An antibody Fv against a heavy metal-responsive regulator

How does an antibody grip a surface where acidic side chains mingle with small nonpolar residues and exposed backbone? Charges need partners or water, while the patches between them offer little to hold. The site spans helices and loops of a heavy metal-responsive transcriptional regulator from an unclassified Synechococcus. All structures and binding outcomes here come from computation, not measurement.

Target, possibly one domain of the protein: MKIGALAGRSGLPVKTLRYYEDLGLLPAVGRSEGGYRLFGEESLRRLEFIRRLKSLGLTLDDIQECLAVHDAGELPCVDIQRQLQRQIDLVDERLRELRLFRRELQSLLQNWQSDPAPNTAVICPNLNV

Starting design: VH: DVQLQESGPSLVKPSQTLSLTCSVTGDSIGNYLWSWIRKFPGNRLEYMGYVFYDGSLYYNPSLKSRISITRDTSKNQYYLDLNSVTTEDTATYYCANGPRGYWGQGTLVTVSA VL: DIVLTQSPATLSVTPGNSVSLSCRASQSVVKSLHWYQQKSHESPRLLIKFANRLHSGIPSRFSGSGSGTDFTLSINSVETEDFGMYFCQQFFNKRPTFGGGTKLEIK

This is the structural model for those sequences.
Amino acid sequence: MKIGALAGRSGLPVKTLRYYEDLGLLPAVGRSEGGYRLFGEESLRRLEFIRRLKSLGLTLDDIQECLAVHDAGELPCVDIQRQLQRQIDLVDERLRELRLFRRELQSLLQNWQSDPAPNTAVICPNLNV
Amino acid sequence: DVQLQESGPSLVKPSQTLSLTCSVTGDSIGNYLWSWIRKFPGNRLEYMGYVFYDGSLYYNPSLKSRISITRDTSKNQYYLDLNSVTTEDTATYYCANGPRGYWGQGTLVTVSA
Amino acid sequence: DIVLTQSPATLSVTPGNSVSLSCRASQSVVKSLHWYQQKSHESPRLLIKFANRLHSGIPSRFSGSGSGTDFTLSINSVETEDFGMYFCQQFFNKRPTFGGGTKLEIK
Repeated sequence: MKIGALAGRSGLPVKTLRYYEDLGLLPAVGRSEGGYRLFGEESLRRLEFIRRLKSLGLTLDDIQECLAVHDAGELPCVDIQRQLQRQIDLVDERLRELRLFRRELQSLLQNWQSDPAPNTAVICPNLNV
Repeated sequence: DVQLQESGPSLVKPSQTLSLTCSVTGDSIGNYLWSWIRKFPGNRLEYMGYVFYDGSLYYNPSLKSRISITRDTSKNQYYLDLNSVTTEDTATYYCANGPRGYWGQGTLVTVSA
Repeated sequence: DIVLTQSPATLSVTPGNSVSLSCRASQSVVKSLHWYQQKSHESPRLLIKFANRLHSGIPSRFSGSGSGTDFTLSINSVETEDFGMYFCQQFFNKRPTFGGGTKLEIK
């Protein structure tokens, strides 16, 4: 199928599909008589793979790495497992940072003076800014 | 261990079809990617084509009208046919699973009258 | 089709010295570039996968770097067994090609 038909079936813009091809995510399977790139059912499976891994937070570079292993005829499962563990580690760090931030906000409100003395050097005496 | 071995004629006349067999042991050719690669006199390598595990094929555009790659999974063999050869097709032919680092020993095929 | 240009064509080196071999692609192959060694009368030997991944059993004096169009194979402290031909090979979009090769010879 031509790239326009692939766009219709995948729900992705032609510009996105060309970008994926440029990144090595979406190889053409051949060319038409008029020289247009052709794609097949494997192309749709690749696009679903890309969509799924993007939804899990992987970058297009990460996904290209996995697809390069697949294209060499091997299963990318170890590479995907490694990428998912990195995502978990990033999420855990963000959760820790958010917990610290939440504690900071709680601490500010615990010490909040409802009628603080005016200070012309700041806008809010409670925040000292 | 995975082993690949090329077999076929060492001498082919111009205009004939060069036919080679790669016999694989230690792995199934129904998995991975299996290639034909040749080395010309003067140490130039050319990637000729491959069969992917799902049966899909790639042919080098410079050879597309002359090359055919097939396989027989029951014999664990895959094949190269190169039609209408000339003296420029004189080379050492390798079968390979390059991404995994497995290569046959190579077979020299000479094309001459 | 992606053309890989290797330089220099021939590199003379005294054993013990370090060298770098260049491979340049006519368009980006991202990191889908691999390095092979071929000694006289032997089959090619996979050294480096995906620009910088050392293949199992290859000595750590070999390393690869680069992305996009410019790639380098480095050999620290060249040994006498390292002399021979070196080829880069790209596999971008499932359409592989080889570079023209670099001959590494004793000075």

Numbering is sequential along each chain, not by an antibody scheme. Heavy and light residues belong to the binder. Each step alters the working design, the best so far.

Problem: Do heavy p.Phe52Thr and p.Arg100Tyr together hurt or help binding?

Solution: They hurt predicted binding badly. In the working design, heavy Phe52 in CDR-H2 rests on target His70, Asp71 and Gly73, and heavy Arg100 in CDR-H3 lies against target Glu74. The variant has no reliable pose. Losing either the ring or the charge could be responsible.

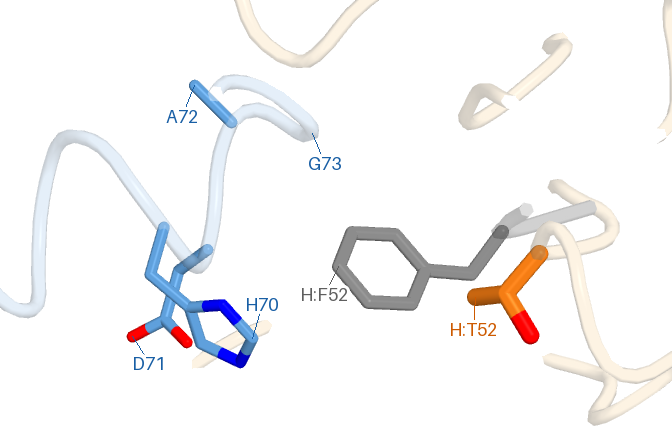
Heavy p.Phe52Thr is laid onto the earlier pose near target His70 to Gly73, with the old side chain gray, the new orange and the target blue. These views use one predicted model apiece and draw its polar contacts as dashes; a bond that most other predictions lack is treated as absent in the text.

Problem: Could light p.Arg53His weaken the interaction?

Solution: Yes, it likely does. This CDR-L2 arginine forms salt bridges with target Glu65 and Asp79, despite target Arg82 nearby. Histidine makes no lasting contact, probably because it is shorter and mostly uncharged.

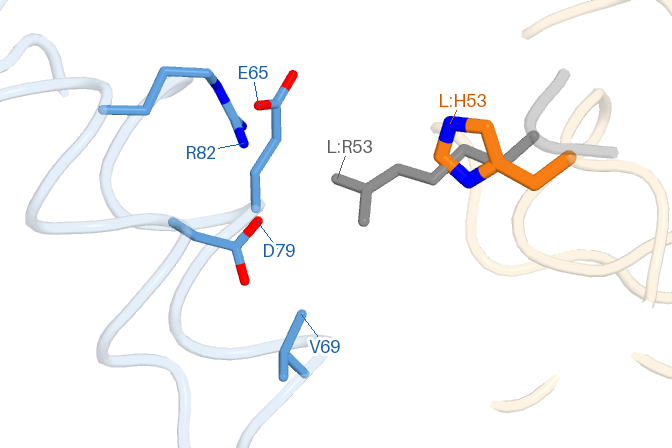
Light p.Arg53His is shown with target Glu65, Val69, Asp79 and Arg82.

Problem: Would light p.Ser32Leu make a stronger or weaker candidate?

Solution: Much weaker, the prediction suggests. The CDR-L1 serine only grazes target Gln64 and Ala68, and with leucine the complex cannot be placed with confidence. There may be no room for a bulky side chain against this helix.

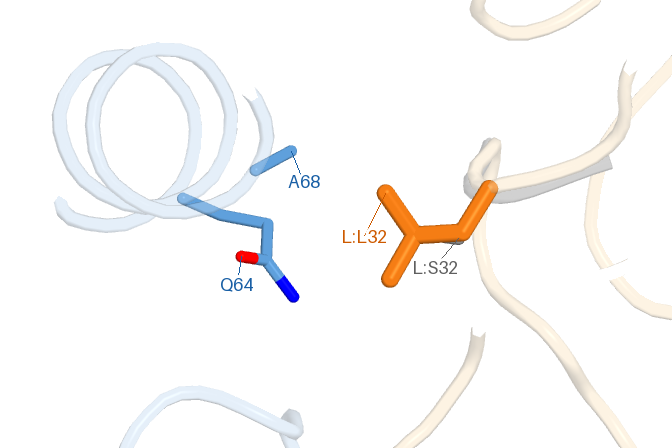
Light p.Ser32Leu is shown with target Gln64 and Ala68.

Problem: Does heavy p.Phe52Arg hurt or help?

Solution: It hurts predicted binding. Arginine trades the ring's packing for hydrogen bonds to the backbone of target His70 and Asp71. Meanwhile light Asn93 loses its bond to the target Glu21 backbone, and light Lys94 leaves target Pro27 and nears the like-charged target Arg46. The new bonds apparently cannot repay these costs.

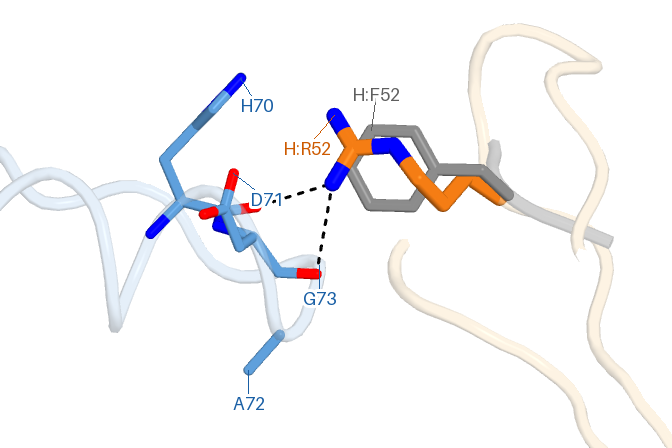
Heavy p.Phe52Arg is shown with target His70 to Gly73.

Problem: Could heavy p.Tyr53Ser weaken the interaction?

Solution: Unlikely; it should stay similar. The CDR-H2 tyrosine leans on target Gly73 and serine has no stable contact, so that packing seems dispensable. The working design keeps tyrosine.

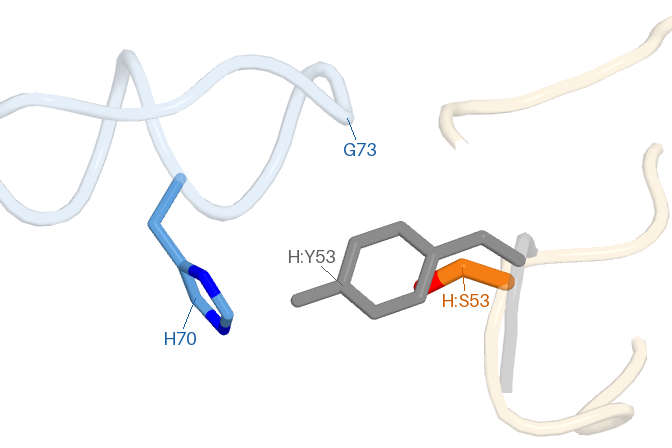
Heavy p.Tyr53Ser is shown with target His70 and Gly73.

Problem: Would heavy p.Leu33Met, p.Phe52Ile and p.Tyr53Ile together make a stronger or weaker candidate?

Solution: Far weaker, as modelled. The original residues, from CDR-H1 and CDR-H2, jointly cover target His70 to Gly73; their replacements yield no dependable pose. Branched side chains may follow this turn less well than flat rings, but no single mutation can be blamed.

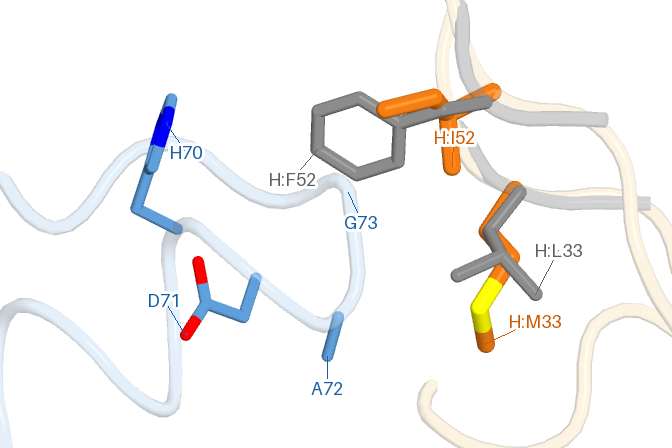
Heavy p.Phe52Ile and p.Leu33Met are shown with target His70 to Gly73.

Problem: Do heavy p.Tyr32Ile and light p.Phe50Tyr together hurt or help?

Solution: Neither, by prediction. In CDR-H1, isoleucine packs against target Gly73, which tyrosine only brushes. In CDR-L2, light Tyr50 keeps the ring's contact with target Ala68 and Val69 and adds a hydrogen bond to target Glu74. Heavy Phe52 loses target His70, however, and gains and losses may cancel. Neither mutation is kept.

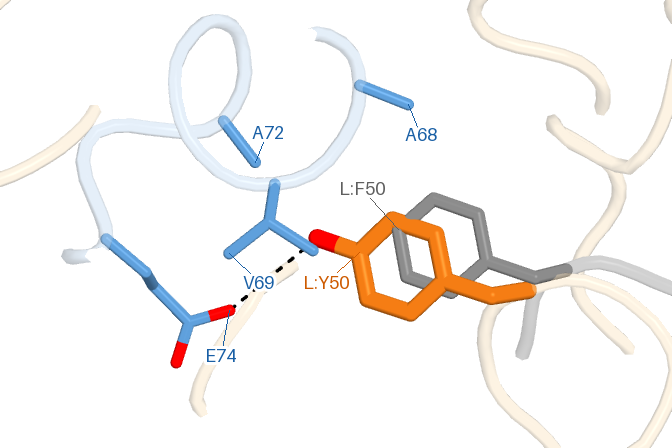
Light p.Phe50Tyr is shown with target Ala68, Val69, Ala72 and Glu74.

Problem: Could heavy p.Tyr32Gly weaken the interaction?

Solution: Unlikely; it should strengthen it, and it joins the working design. Tyrosine skims target Gly73 and Glu74, and glycine skims only Gly73. Light Phe91 gains packing on target Asp71, while heavy Leu33 loses target Ala72 and heavy Phe52 loses target His70. These contacts do not clearly explain the gain; glycine may let the loop settle differently.

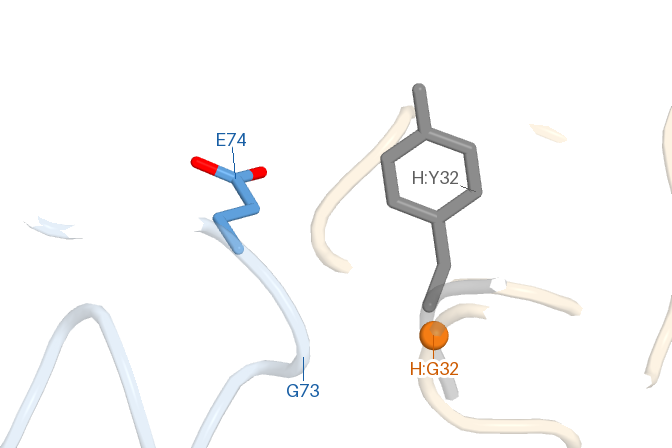
Heavy p.Tyr32Gly is shown with target Gly73 and Glu74.

Problem: Would heavy p.Tyr53Val and p.Pro99Glu with light p.Phe91Asn make a stronger or weaker candidate?

Solution: Far weaker, by prediction. Heavy Tyr53 now hardly reaches the target, but heavy Pro99 in CDR-H3 sits on target Ala72 and light Phe91 in CDR-L3 on target Asp71. The variant finds no trustworthy pose. A negative charge near target Glu74 and the loss of the light-chain ring are both plausible causes.

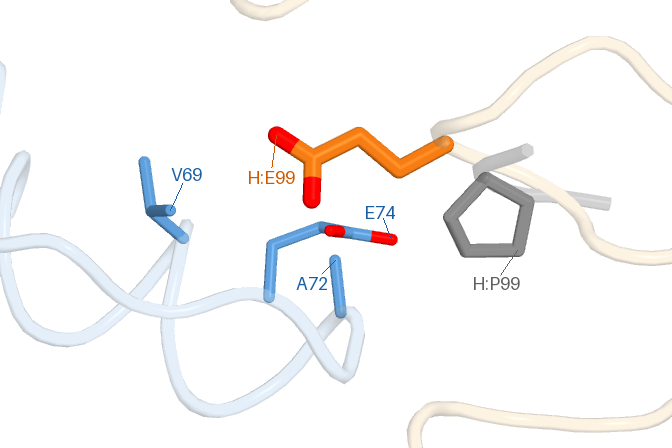
Heavy p.Pro99Glu is shown with target Val69, Ala72 and Glu74.

Problem: Does heavy p.Pro99Val hurt or help?

Solution: Neither; predicted binding is about equal. Valine keeps proline's contact with target Ala72 and adds target Glu74. Heavy Leu33 regains target Ala72, but light Lys94 leaves target Pro27. Either small nonpolar residue seems to fit, and proline stays.

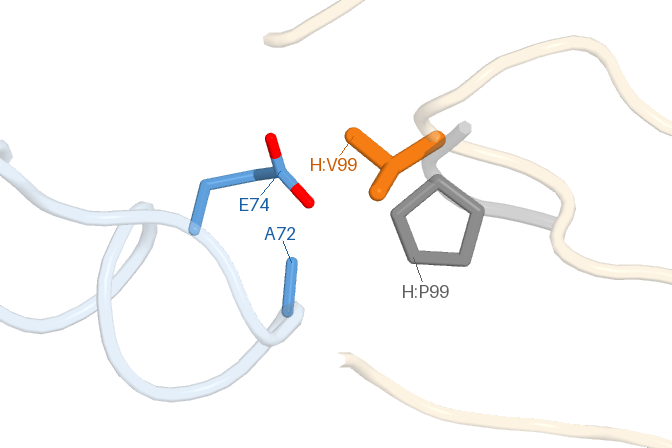
Heavy p.Pro99Val is shown with target Ala72 and Glu74.

Problem: Could heavy p.Phe52Tyr together with p.Pro99Val weaken the interaction?

Solution: Unlikely; the pair should strengthen it, and both enter the working design. Tyrosine preserves the packing on target Asp71 and Gly73 and hydrogen-bonds to the target His70 backbone. Valine behaves as before, and light Phe91 also reaches target Ala72. Since valine alone is neutral, tyrosine appears to make the difference, at least in its company. Unlike arginine, it adds a bond while keeping the ring.

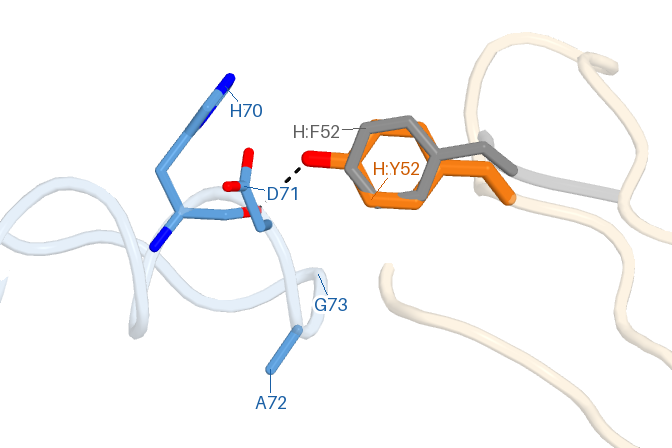
Heavy p.Phe52Tyr is shown with target His70 to Gly73.

Problem: Would light p.Lys94Met make a stronger or weaker candidate?

Solution: Neither; it is predicted to be equivalent. Like the CDR-L3 lysine, methionine lies against target Asp71. It adds target Pro27, while heavy Tyr53 slips off target Gly73. The charge seems unnecessary in this pose, but lysine remains.

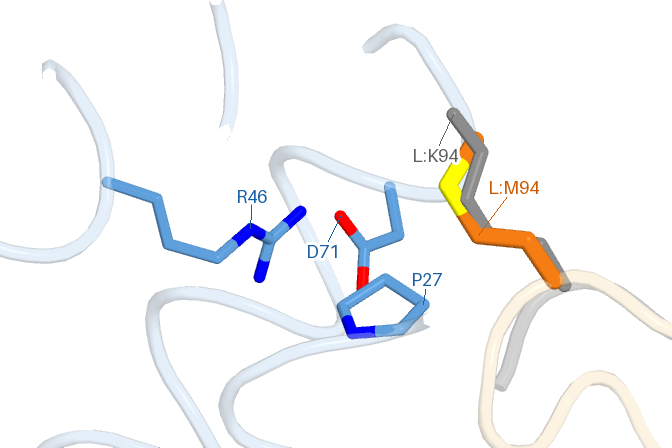
Light p.Lys94Met is shown with target Pro27, Arg46 and Asp71.

Problem: Do heavy p.Tyr52Trp and p.Val99Pro with light p.Lys94Arg hurt or help?

Solution: They hurt predicted binding severely. Tryptophan packs on target His70 and Asp71 but gives up the backbone bond and target Gly73. Proline loses target Glu74, and heavy Leu33, Tyr53 and Arg100 also lose packing. Light Arg94 forms salt bridges with target Glu42 and Asp71, though close to target Arg46, and light Lys49 pairs with target Glu74. The added salt bridges seemingly cannot offset the loosened heavy chain, though the mutations' separate effects are unknown.

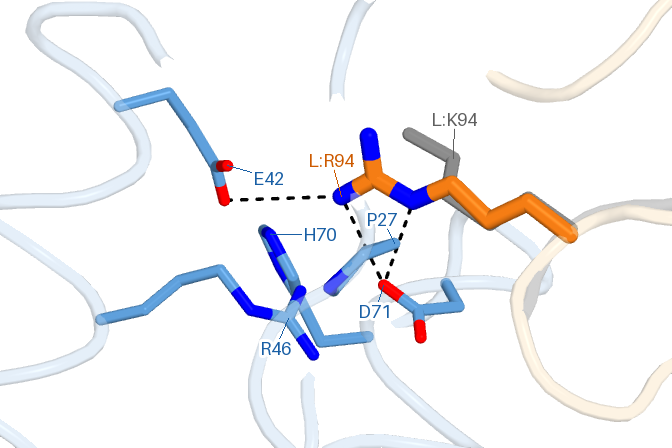
Light p.Lys94Arg is shown with target Pro27, Glu42, Arg46, His70 and Asp71.

Problem: Could light p.Val30Gly, p.Leu33Phe and p.Phe92Leu together weaken the interaction?

Solution: Unlikely; they should strengthen it, and all are kept. In CDR-L1, glycine gives up valine's packing on target Gln64, and position 33 makes no firm target contact with either side chain. In CDR-L3, leucine meets target Gly24 and Pro27, whereas phenylalanine covers Leu23 and Gly24. The pose shifts: light Ser28 bonds to the target Asp22 backbone, heavy Leu33 moves to target Gly73, and heavy Tyr52 loses its backbone bond. Smaller side chains may allow a better fit, but the credit belongs to the group.

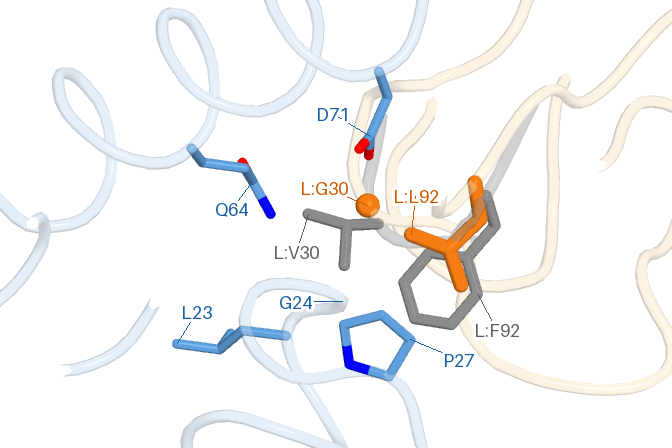
Light p.Phe92Leu and p.Val30Gly are shown near target Leu23, Gly24, Pro27, Gln64 and Asp71, with the old binder laid onto the new pose.

This design is the best overall, with a confidently modelled interface and far better predicted binding than the start. It carries heavy p.Tyr32Gly, p.Phe52Tyr and p.Pro99Val, and light p.Val30Gly, p.Leu33Phe and p.Phe92Leu.

Final design: VH: DVQLQESGPSLVKPSQTLSLTCSVTGDSIGNGLWSWIRKFPGNRLEYMGYVYYDGSLYYNPSLKSRISITRDTSKNQYYLDLNSVTTEDTATYYCANGVRGYWGQGTLVTVSA VL: DIVLTQSPATLSVTPGNSVSLSCRASQSVGKSFHWYQQKSHESPRLLIKFANRLHSGIPSRFSGSGSGTDFTLSINSVETEDFGMYFCQQFLNKRPTFGGGTKLEIK

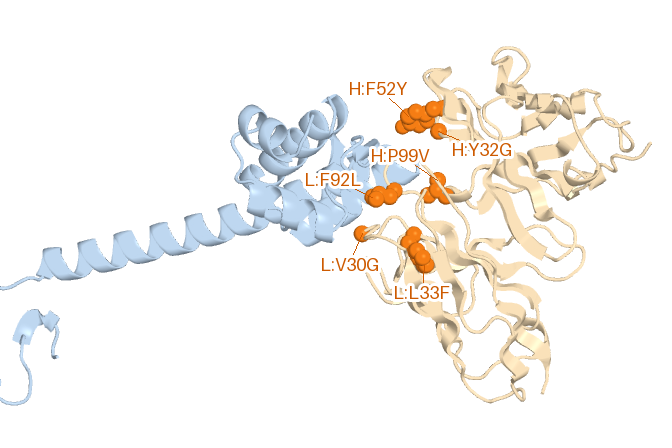
The final complex shows the target in pale blue, the binder in pale orange and side chains changed from the start as orange spheres.

What does this target want? The predictions favor nonpolar cover from target Ala68 to Gly73: rings at light 50 and 91, tyrosine at heavy 52, leucine at heavy 33 and valine or proline at heavy 99. They favor positive partners for the flanking acids, with light Arg53 and Lys31 at target Glu65 and heavy Arg100 at target Glu74, although only light Arg53 is tested alone. Small residues suit heavy 32 and light 32, where serine ends up bonded to target Asp71. Light Ser28, Leu92 and Asn93 hold the stretch from target Asp22 to Pro27, while heavy 53 and light 94 tolerate some change.

The predictions argue against leucine at light 32, histidine at light 53 and arginine at heavy 52. Threonine, isoleucine or tryptophan at heavy 52 and glutamate at heavy 99 are also suspect, though they appear only in combinations. Extra hydrogen bonds and salt bridges seem to offer little when they come at the cost of packing.